Q: The target is the heterocyst frequency control protein PatD, from unclassified Cyanobacteriota.

Target sequence: MVLESQQQIYLTFQQSLQSFQAVYMTDRTSKLAIQPAFQTLRQIFQQQILTLDLDSLDPIEAAKVQSYHTEMNRQLRLMGMDTLFIQTAKQSTIANQRWEQVNDRLNTLIQYCNILLAG

Starting minibinder: MSPEQRREVERDLREIRRLLAAIRADPLGEDAFETNRELERVALSLLERYPDPDAIYERIRELQR

Predicted complex (target, then binder):
């Protein structure tokens, strides 16, 4: 779906998603570990993915890639909300729902990277 | 950002501050689940409307201190 020269950017982002997932699985309540890790993940997306030049792609493919970037951005904003409120979830039901939401969004973002990498 | 957008952002931040205070006052209470859901709803709406979410994250972090 993307150019071969662009594939490394999506692989790098996918690796950063997996790294954030590892931090989150170690301690889902630690602001000191999770907030810097999320900020790094967001910076990679903003600086490397949102800045990609899609003009070299066929217009139909460029529109599809842009749709994935828009949805990825939305998923990251929602994850940002979850990491902001890590310590407000004292009830186990709320904490578990936030954990499931974050995990689902990470898996969705990883899946989007797999789709964008597929030729 | 327009003056109208700025007023909406400040209104939503005040609501977030109110909801955080309510959770902090009774984090295991009967209303905590609904208050957390409302907090998520307001924060999501704000983040979707604002083009640079880093400024919003910083403002909300300040409210949590």
């Amino acid at each position: 779906m993307v150019l071969e020269s662009q594939q490394q950017i999506y692989l790098t982002f996918q690796q950063s998603l997996q790294s954030f997932q590892a931090v989150y699985m170690t301690d889902r309540t630690s602001k000191l570990a999770i907030q810097p890790a999320f900020q790094t993940l967001r910076q990679i997306f903003q600086q490397q993915i949102l800045t990609l030049d899609l003009d070299s792609l066929d217009p139909i493919e460029a529109a599809k890639v842009q749709s994935y970037h828009t949805e990825m951005n939305r998923q990251l904003r929602l994850m940002g909300m979850d990491t902001l409120f890590i310590q407000t979830a004292k009830q186990s039901t709320i904490a578990n729902q936030r954990w499931e939401q974050v995990n689902d969004r990470l898996n969705t973002l990883i899946q989007y990277c797999n789709i964008l990498l597929a030729g | 950002m327009s003056p109208e957008q700025r007023r909406e952002v400040e209104r939503d931040l005040r609501e977030i501050r109110r909801l955080l205070a309510a959770i902090r006052a009774d984090p295991l209470g009967e209303d905590a689940f609904e208050t957390n859901r409302e907090l998520e709803r307001v924060a999501l709406s704000l983040l979707e409307r604002y083009p640079d979410p880093d400024a919003i994250y910083e403002r909300i972090r300040e409210l949590q201190r």

All structures and binding outcomes here are computed, not measured.

What does the first round, the binder mutations Leu28→Gly + Pro53→Gln + Tyr57→Arg, do?

A: It gives a poorer predicted binder, with no reliable placement. In the starting design, Leu28 touches target Lys90 and Gln91, Pro53 meets target Arg77, and Tyr57 lies against target Arg42, Gly80 and Leu84. No single mutation can be blamed, and the start remains the incumbent.

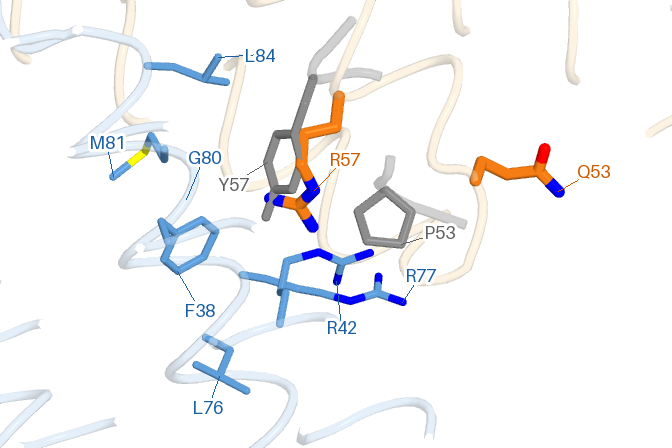
Tyr57→Arg and Pro53→Gln overlaid on the earlier pose near target Arg42 and Arg77, with old side chains gray, new ones orange and target residues blue. Here and below, any dashes link polar atoms that lie close in one sampled model; the text goes by what most predictions agree on, which may be fewer bonds.

Q: What about Phe33→Asp + Glu58→Asp + Gln64→Phe?

A: This is a far better predicted binder and becomes the incumbent. The pose shifts. Position 33 trades contact with target Thr93, Ile94 and Gln97 for a hydrogen bond to target Gln91, and Asp58 gains a salt bridge to target Arg42. In helix 3, Gln64's hydrogen bond to the backbone of target Leu84 gives way to a phenyl ring against target Leu84, Phe85 and Thr88. This round alone cannot divide the credit.

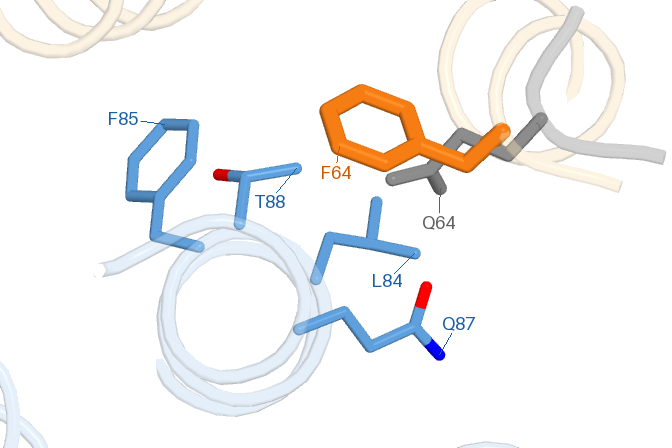
Gln64→Phe by target Leu84, Phe85 and Thr88, with the old binder overlaid on the new pose.

Q: And Arg61→Asn?

A: Predicted binding is about the same, so the incumbent stays. Arg61 rests against target Gln35, Gln39 and Leu84, while asparagine only hydrogen-bonds to Gln35. The long side chain seems dispensable.

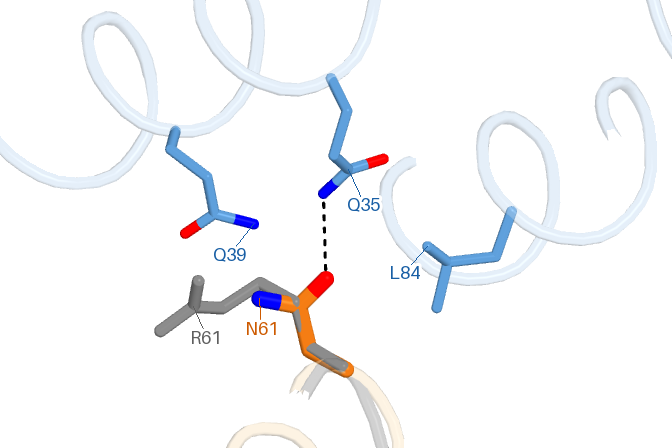
Arg61→Asn with target Gln35, Gln39 and Leu84.

Q: How does Leu28→His + Leu44→Ile + Asp54→Tyr fare?

A: It is a poorer predicted binder. His28 loses a backbone hydrogen bond to target Lys90, while Ile44 keeps target Met81 and Phe85 and adds Leu78. Tyr54 still touches target Arg42 and Arg77 but cannot make aspartate's salt bridges to them, a plausible cost.

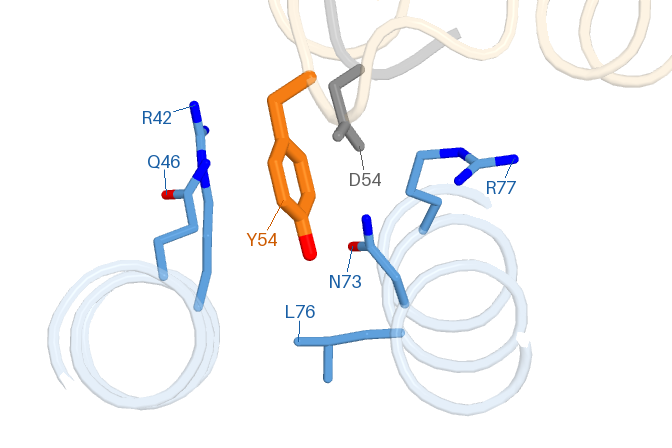
Asp54→Tyr near target Arg42, Gln46 and Arg77.

Q: What happens with Tyr57→Asn?

A: A far poorer predicted binder results. Tyr57 hydrogen-bonds to target Gln35 and Gln39 and nestles among target Arg42, Arg77, Gly80 and Met81. Asparagine manages only a hydrogen bond to the backbone of Arg77, and binder Asp54 loses its bridge to target Arg42. The site probably needs a ring to fill it.

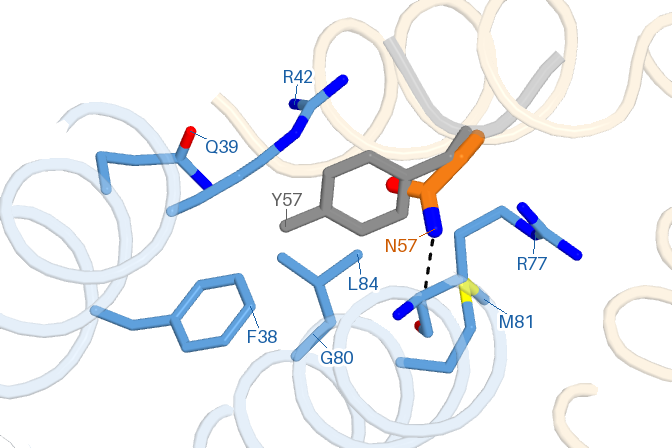
Tyr57→Asn among target Gln39, Arg42, Arg77 and Met81.

Q: And Leu47→Phe, in helix 2?

A: That makes a poorer predicted binder. Phenylalanine keeps leucine's contact with target Met81 and reaches target Arg77, but binder Tyr57 loses Arg77 and binder Asp54 loses its hydrogen bond to target Asn73. The extra bulk may disturb its neighbors.

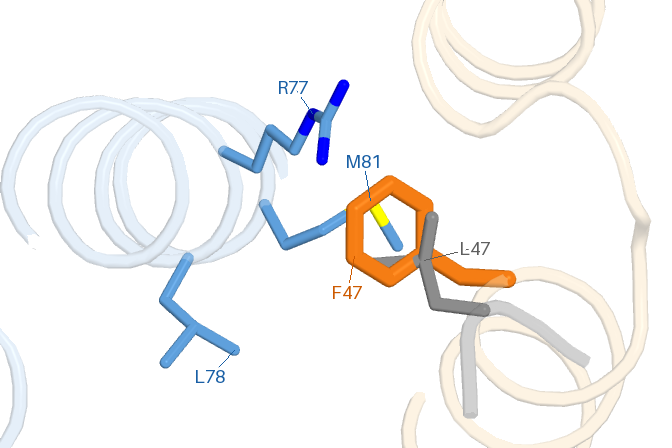
Leu47→Phe beside target Arg77 and Met81.

Q: What does Asp33→Asn do?

A: It is neither a better nor a poorer predicted binder, and is not kept. Asparagine preserves the hydrogen bond to target Gln91 and also touches target Ile94, so the negative charge appears unnecessary.

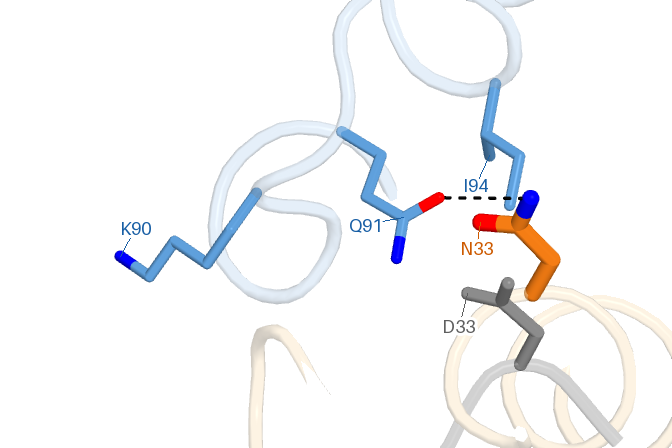
Asp33→Asn near target Gln91 and Ile94.

Q: How about Tyr57→Arg alone?

A: The variant is a far poorer predicted binder, with no dependable pose. Arginine would replace the snugly held ring with a flexible positive side chain beside target Arg42 and Arg77, probably losing fit and adding repulsion.

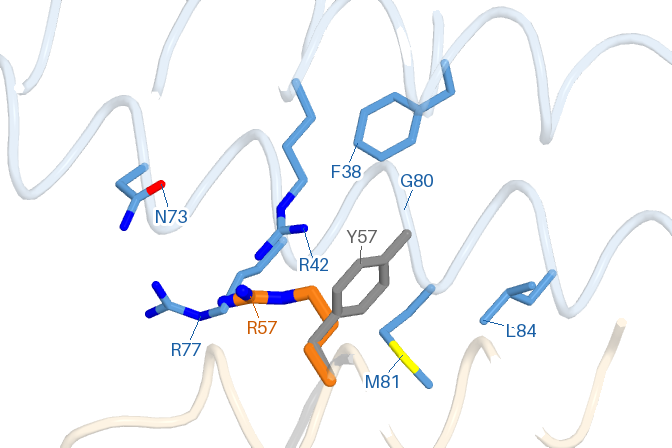
Tyr57→Arg overlaid on the earlier pose near target Arg42 and Arg77.

Q: And Ile60→Val?

A: Predicted binding hardly changes, and the incumbent stands. Both branched side chains touch target Met81, so the smaller one apparently suffices.

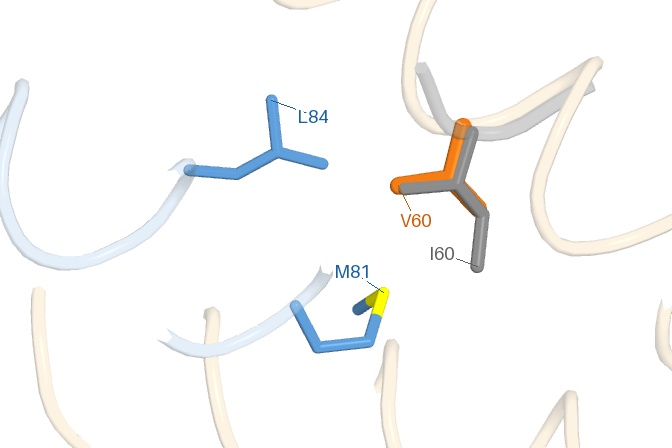
Ile60→Val beside target Met81 and Leu84.

Q: What comes of Asp54→Ser?

A: It yields a poorer predicted binder. Aspartate bridges target Arg42 and Arg77 and hydrogen-bonds to target Asn73, whereas serine only grazes them. Together with the tyrosine variant, this suggests that the arginine pair favors a negative partner.

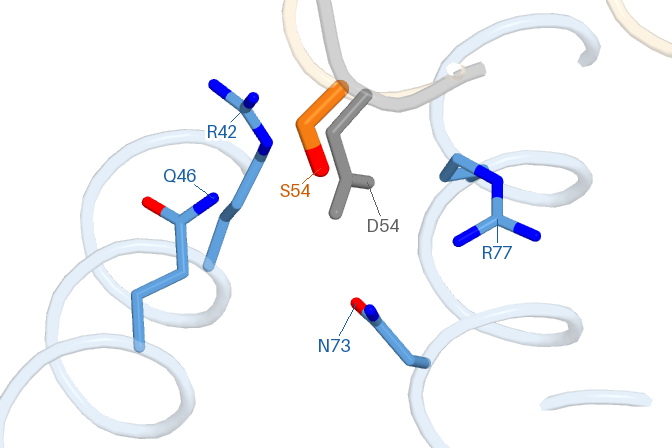
Asp54→Ser with target Arg42, Asn73 and Arg77.

Q: What about Pro27→Phe + Asn36→Lys + Pro53→Leu?

A: Together they make a far poorer predicted binder. Position 27 still just brushes target Lys90, and position 53 still meets target Arg77. Lys36 loses asparagine's hydrogen bond to target Thr88 and brings positive charge near Lys90. That is a likely suspect, though replacing the prolines could also affect the fold.

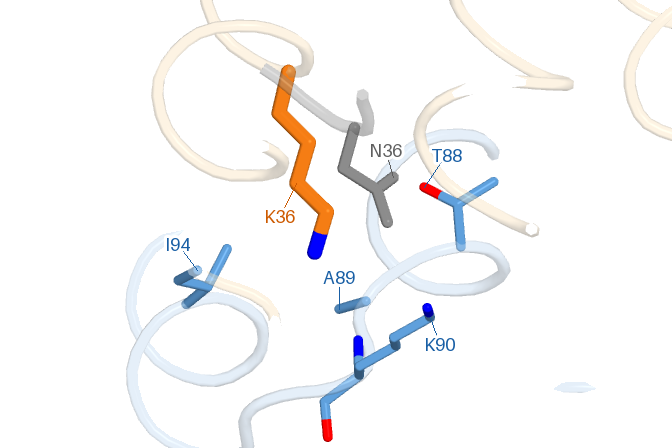
Asn36→Lys near target Thr88, Lys90 and Ile94.

Q: And Asn36→Ser + Glu40→Asn + Arg61→Lys?

A: This is a far poorer predicted binder that cannot be placed reliably. In the incumbent, Asn36 hydrogen-bonds to target Thr88, and Glu40 lies against target Phe85 while bridging to target Arg98. Since position 61 tolerates asparagine, the two helix 2 mutations seem likelier causes.

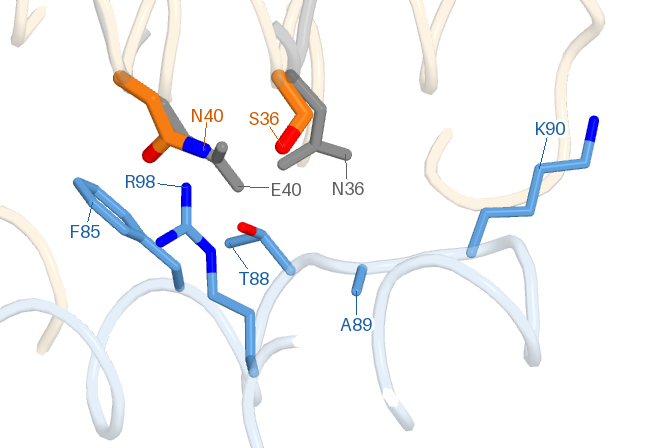
Glu40→Asn and Asn36→Ser overlaid on the earlier pose near target Phe85, Thr88 and Arg98.

Q: What does reverting Phe64→Gln do?

A: It leaves a far poorer predicted binder, without a trustworthy pose. This isolates one of the second round's mutations and shows that the incumbent depends on Phe64. Polar glutamine presumably cannot replace the ring against target Leu84, Phe85 and Thr88.

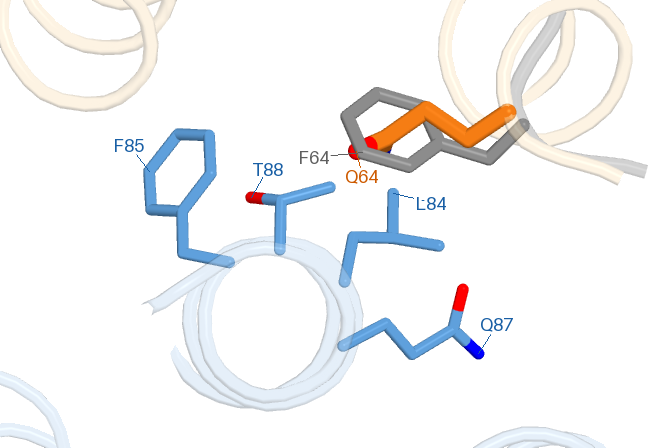
Phe64→Gln overlaid on the earlier pose by target Leu84, Phe85 and Thr88.

Q: And Phe64→His?

A: Histidine also gives a far poorer predicted binder. The pose shifts, His64 finds no lasting contact, and binder Asn36 loses target Thr88. A smaller, more polar ring seems insufficient for this largely hydrophobic patch.

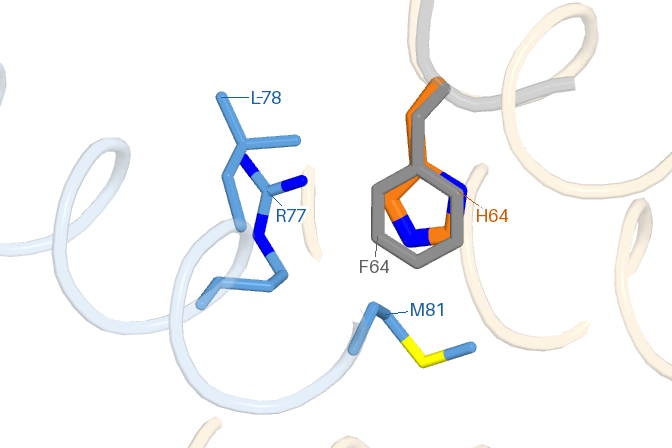
Phe64→His with target Arg77, Leu78 and Met81, the old binder overlaid on the new pose.

Q: How does Asn36→His fare?

A: It is a better predicted binder and the new incumbent. Asparagine engages only target Thr88. Histidine keeps that hydrogen bond, adds others to the backbone of target Phe85 and Ala89, and lies against those residues and target Ile94. A polar ring seems suited to a site offering both nonpolar surface and backbone partners.

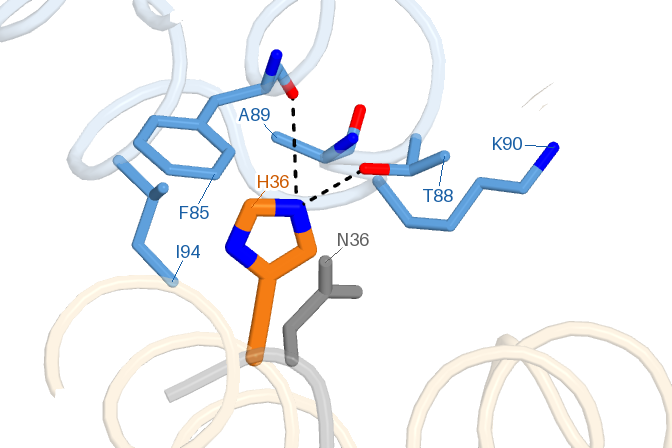
Asn36→His among target Phe85, Thr88, Ala89 and Ile94.

Q: What about Leu28→Asp, in the loop?

A: The result is a better predicted binder, which takes over as incumbent. Leu28 has no steady contact by now, and aspartate only skims target Lys90. Charge attraction may help, but the contacts do not really explain the gain.

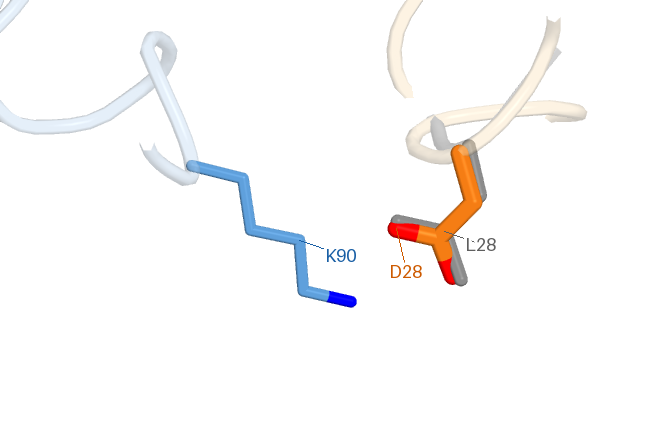
Leu28→Asp near target Lys90.

Q: And Glu8→Arg + Pro53→Asp + Tyr57→Trp?

A: That combination is a poorer predicted binder. Position 8 stays off the interface, and Asp53 loses proline's contact with target Arg77. Trp57 occupies tyrosine's site and reaches target Phe38 and Arg77, but lacks the hydrogen bonds to target Gln35 and Gln39. Either loss could matter.

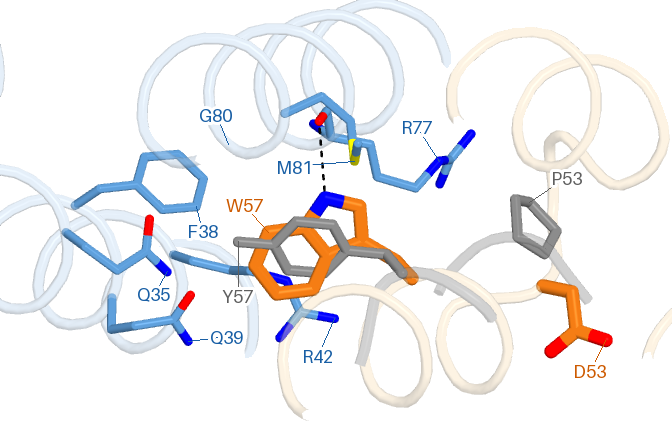
Tyr57→Trp and Pro53→Asp near target Gln35, Phe38, Gln39 and Arg77.

Q: What happens with Asp33→Phe + His36→Asn + Phe64→Met?

A: They produce a far poorer predicted binder. Position 33 still touches target Ile94, but Asn36 keeps only Ile94, losing histidine's hydrogen bonds. Met64 holds target Leu84 and Phe85 but not Thr88. Both losses plausibly contribute.

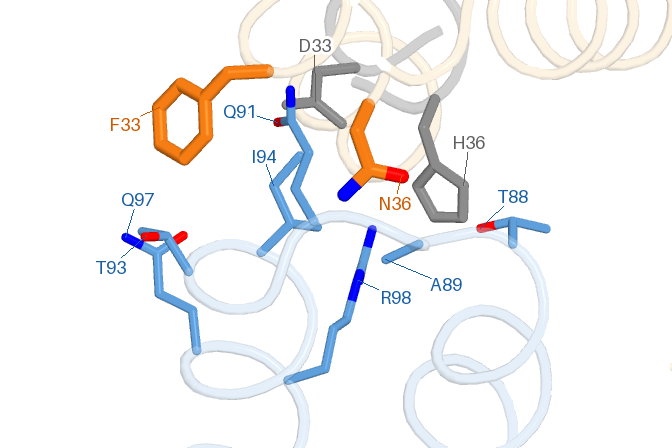
His36→Asn and Asp33→Phe near target Thr88, Ala89 and Ile94.

Q: And Asp33→Glu + Leu44→Trp + Ile60→Met?

A: This is a far poorer predicted binder, and its placement is uncertain. In the incumbent, Asp33 touches target Ile94, Leu44 meets target Met81 and Phe85, and Ile60 meets Met81. Tryptophan may overcrowd that surface, though its effect is not isolated.

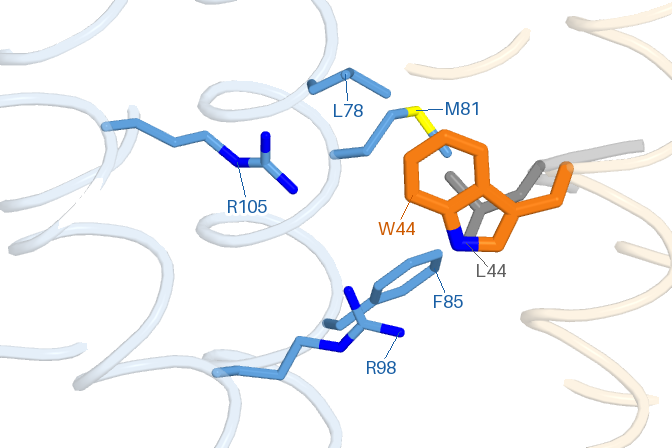
Leu44→Trp overlaid on the earlier pose near target Met81 and Phe85.

Q: Which design is best overall?

A: The incumbent carrying Leu28→Asp + Phe33→Asp + Asn36→His + Glu58→Asp + Gln64→Phe, a far better predicted binder than the start, with a confidently modelled interface.

Final sequence: MSPEQRREVERDLREIRRLLAAIRADPDGEDADETHRELERVALSLLERYPDPDAIYDRIRELFR

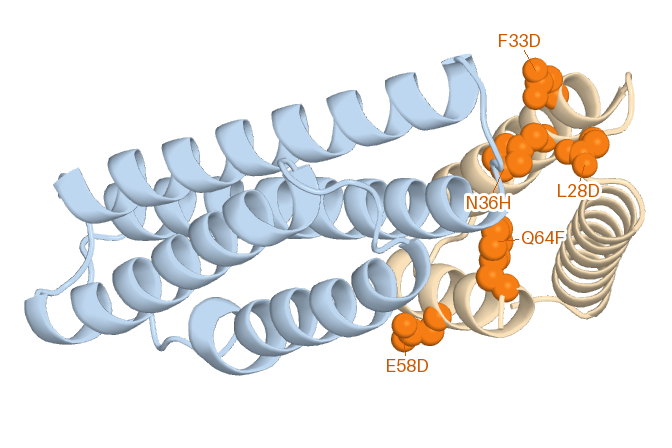
The final complex, with the target pale blue, the binder pale orange and side chains that differ from the start as orange spheres.

Q: What does this target want from a binder?

A: The predictions favor rings at three binder positions: hydrophobic Phe64 against target Leu84, Phe85 and Thr88; Tyr57 over target Gly80 and Met81, hydrogen-bonding to Gln35 and Gln39; and His36 bonding to target Thr88 and the nearby backbone. Aliphatic side chains at binder 44, 47 and 60 cover target Met81.

Around these, the predictions favor acids facing the target's positive residues, most clearly Asp54 between target Arg42 and Arg77, and also Asp28 near target Lys90. Binder Asp58 and Glu40 bridge to target Arg42 and Arg98, though neither is tested alone. There is latitude for asparagine at binder 33 or 61 and valine at 60.

They disfavor asparagine or arginine at binder 57, polar replacements at 64, loss of the charge at 54 and extra bulk at 47. Lysine at 36 and tryptophan at 44 are suspect too, but only from combined mutations.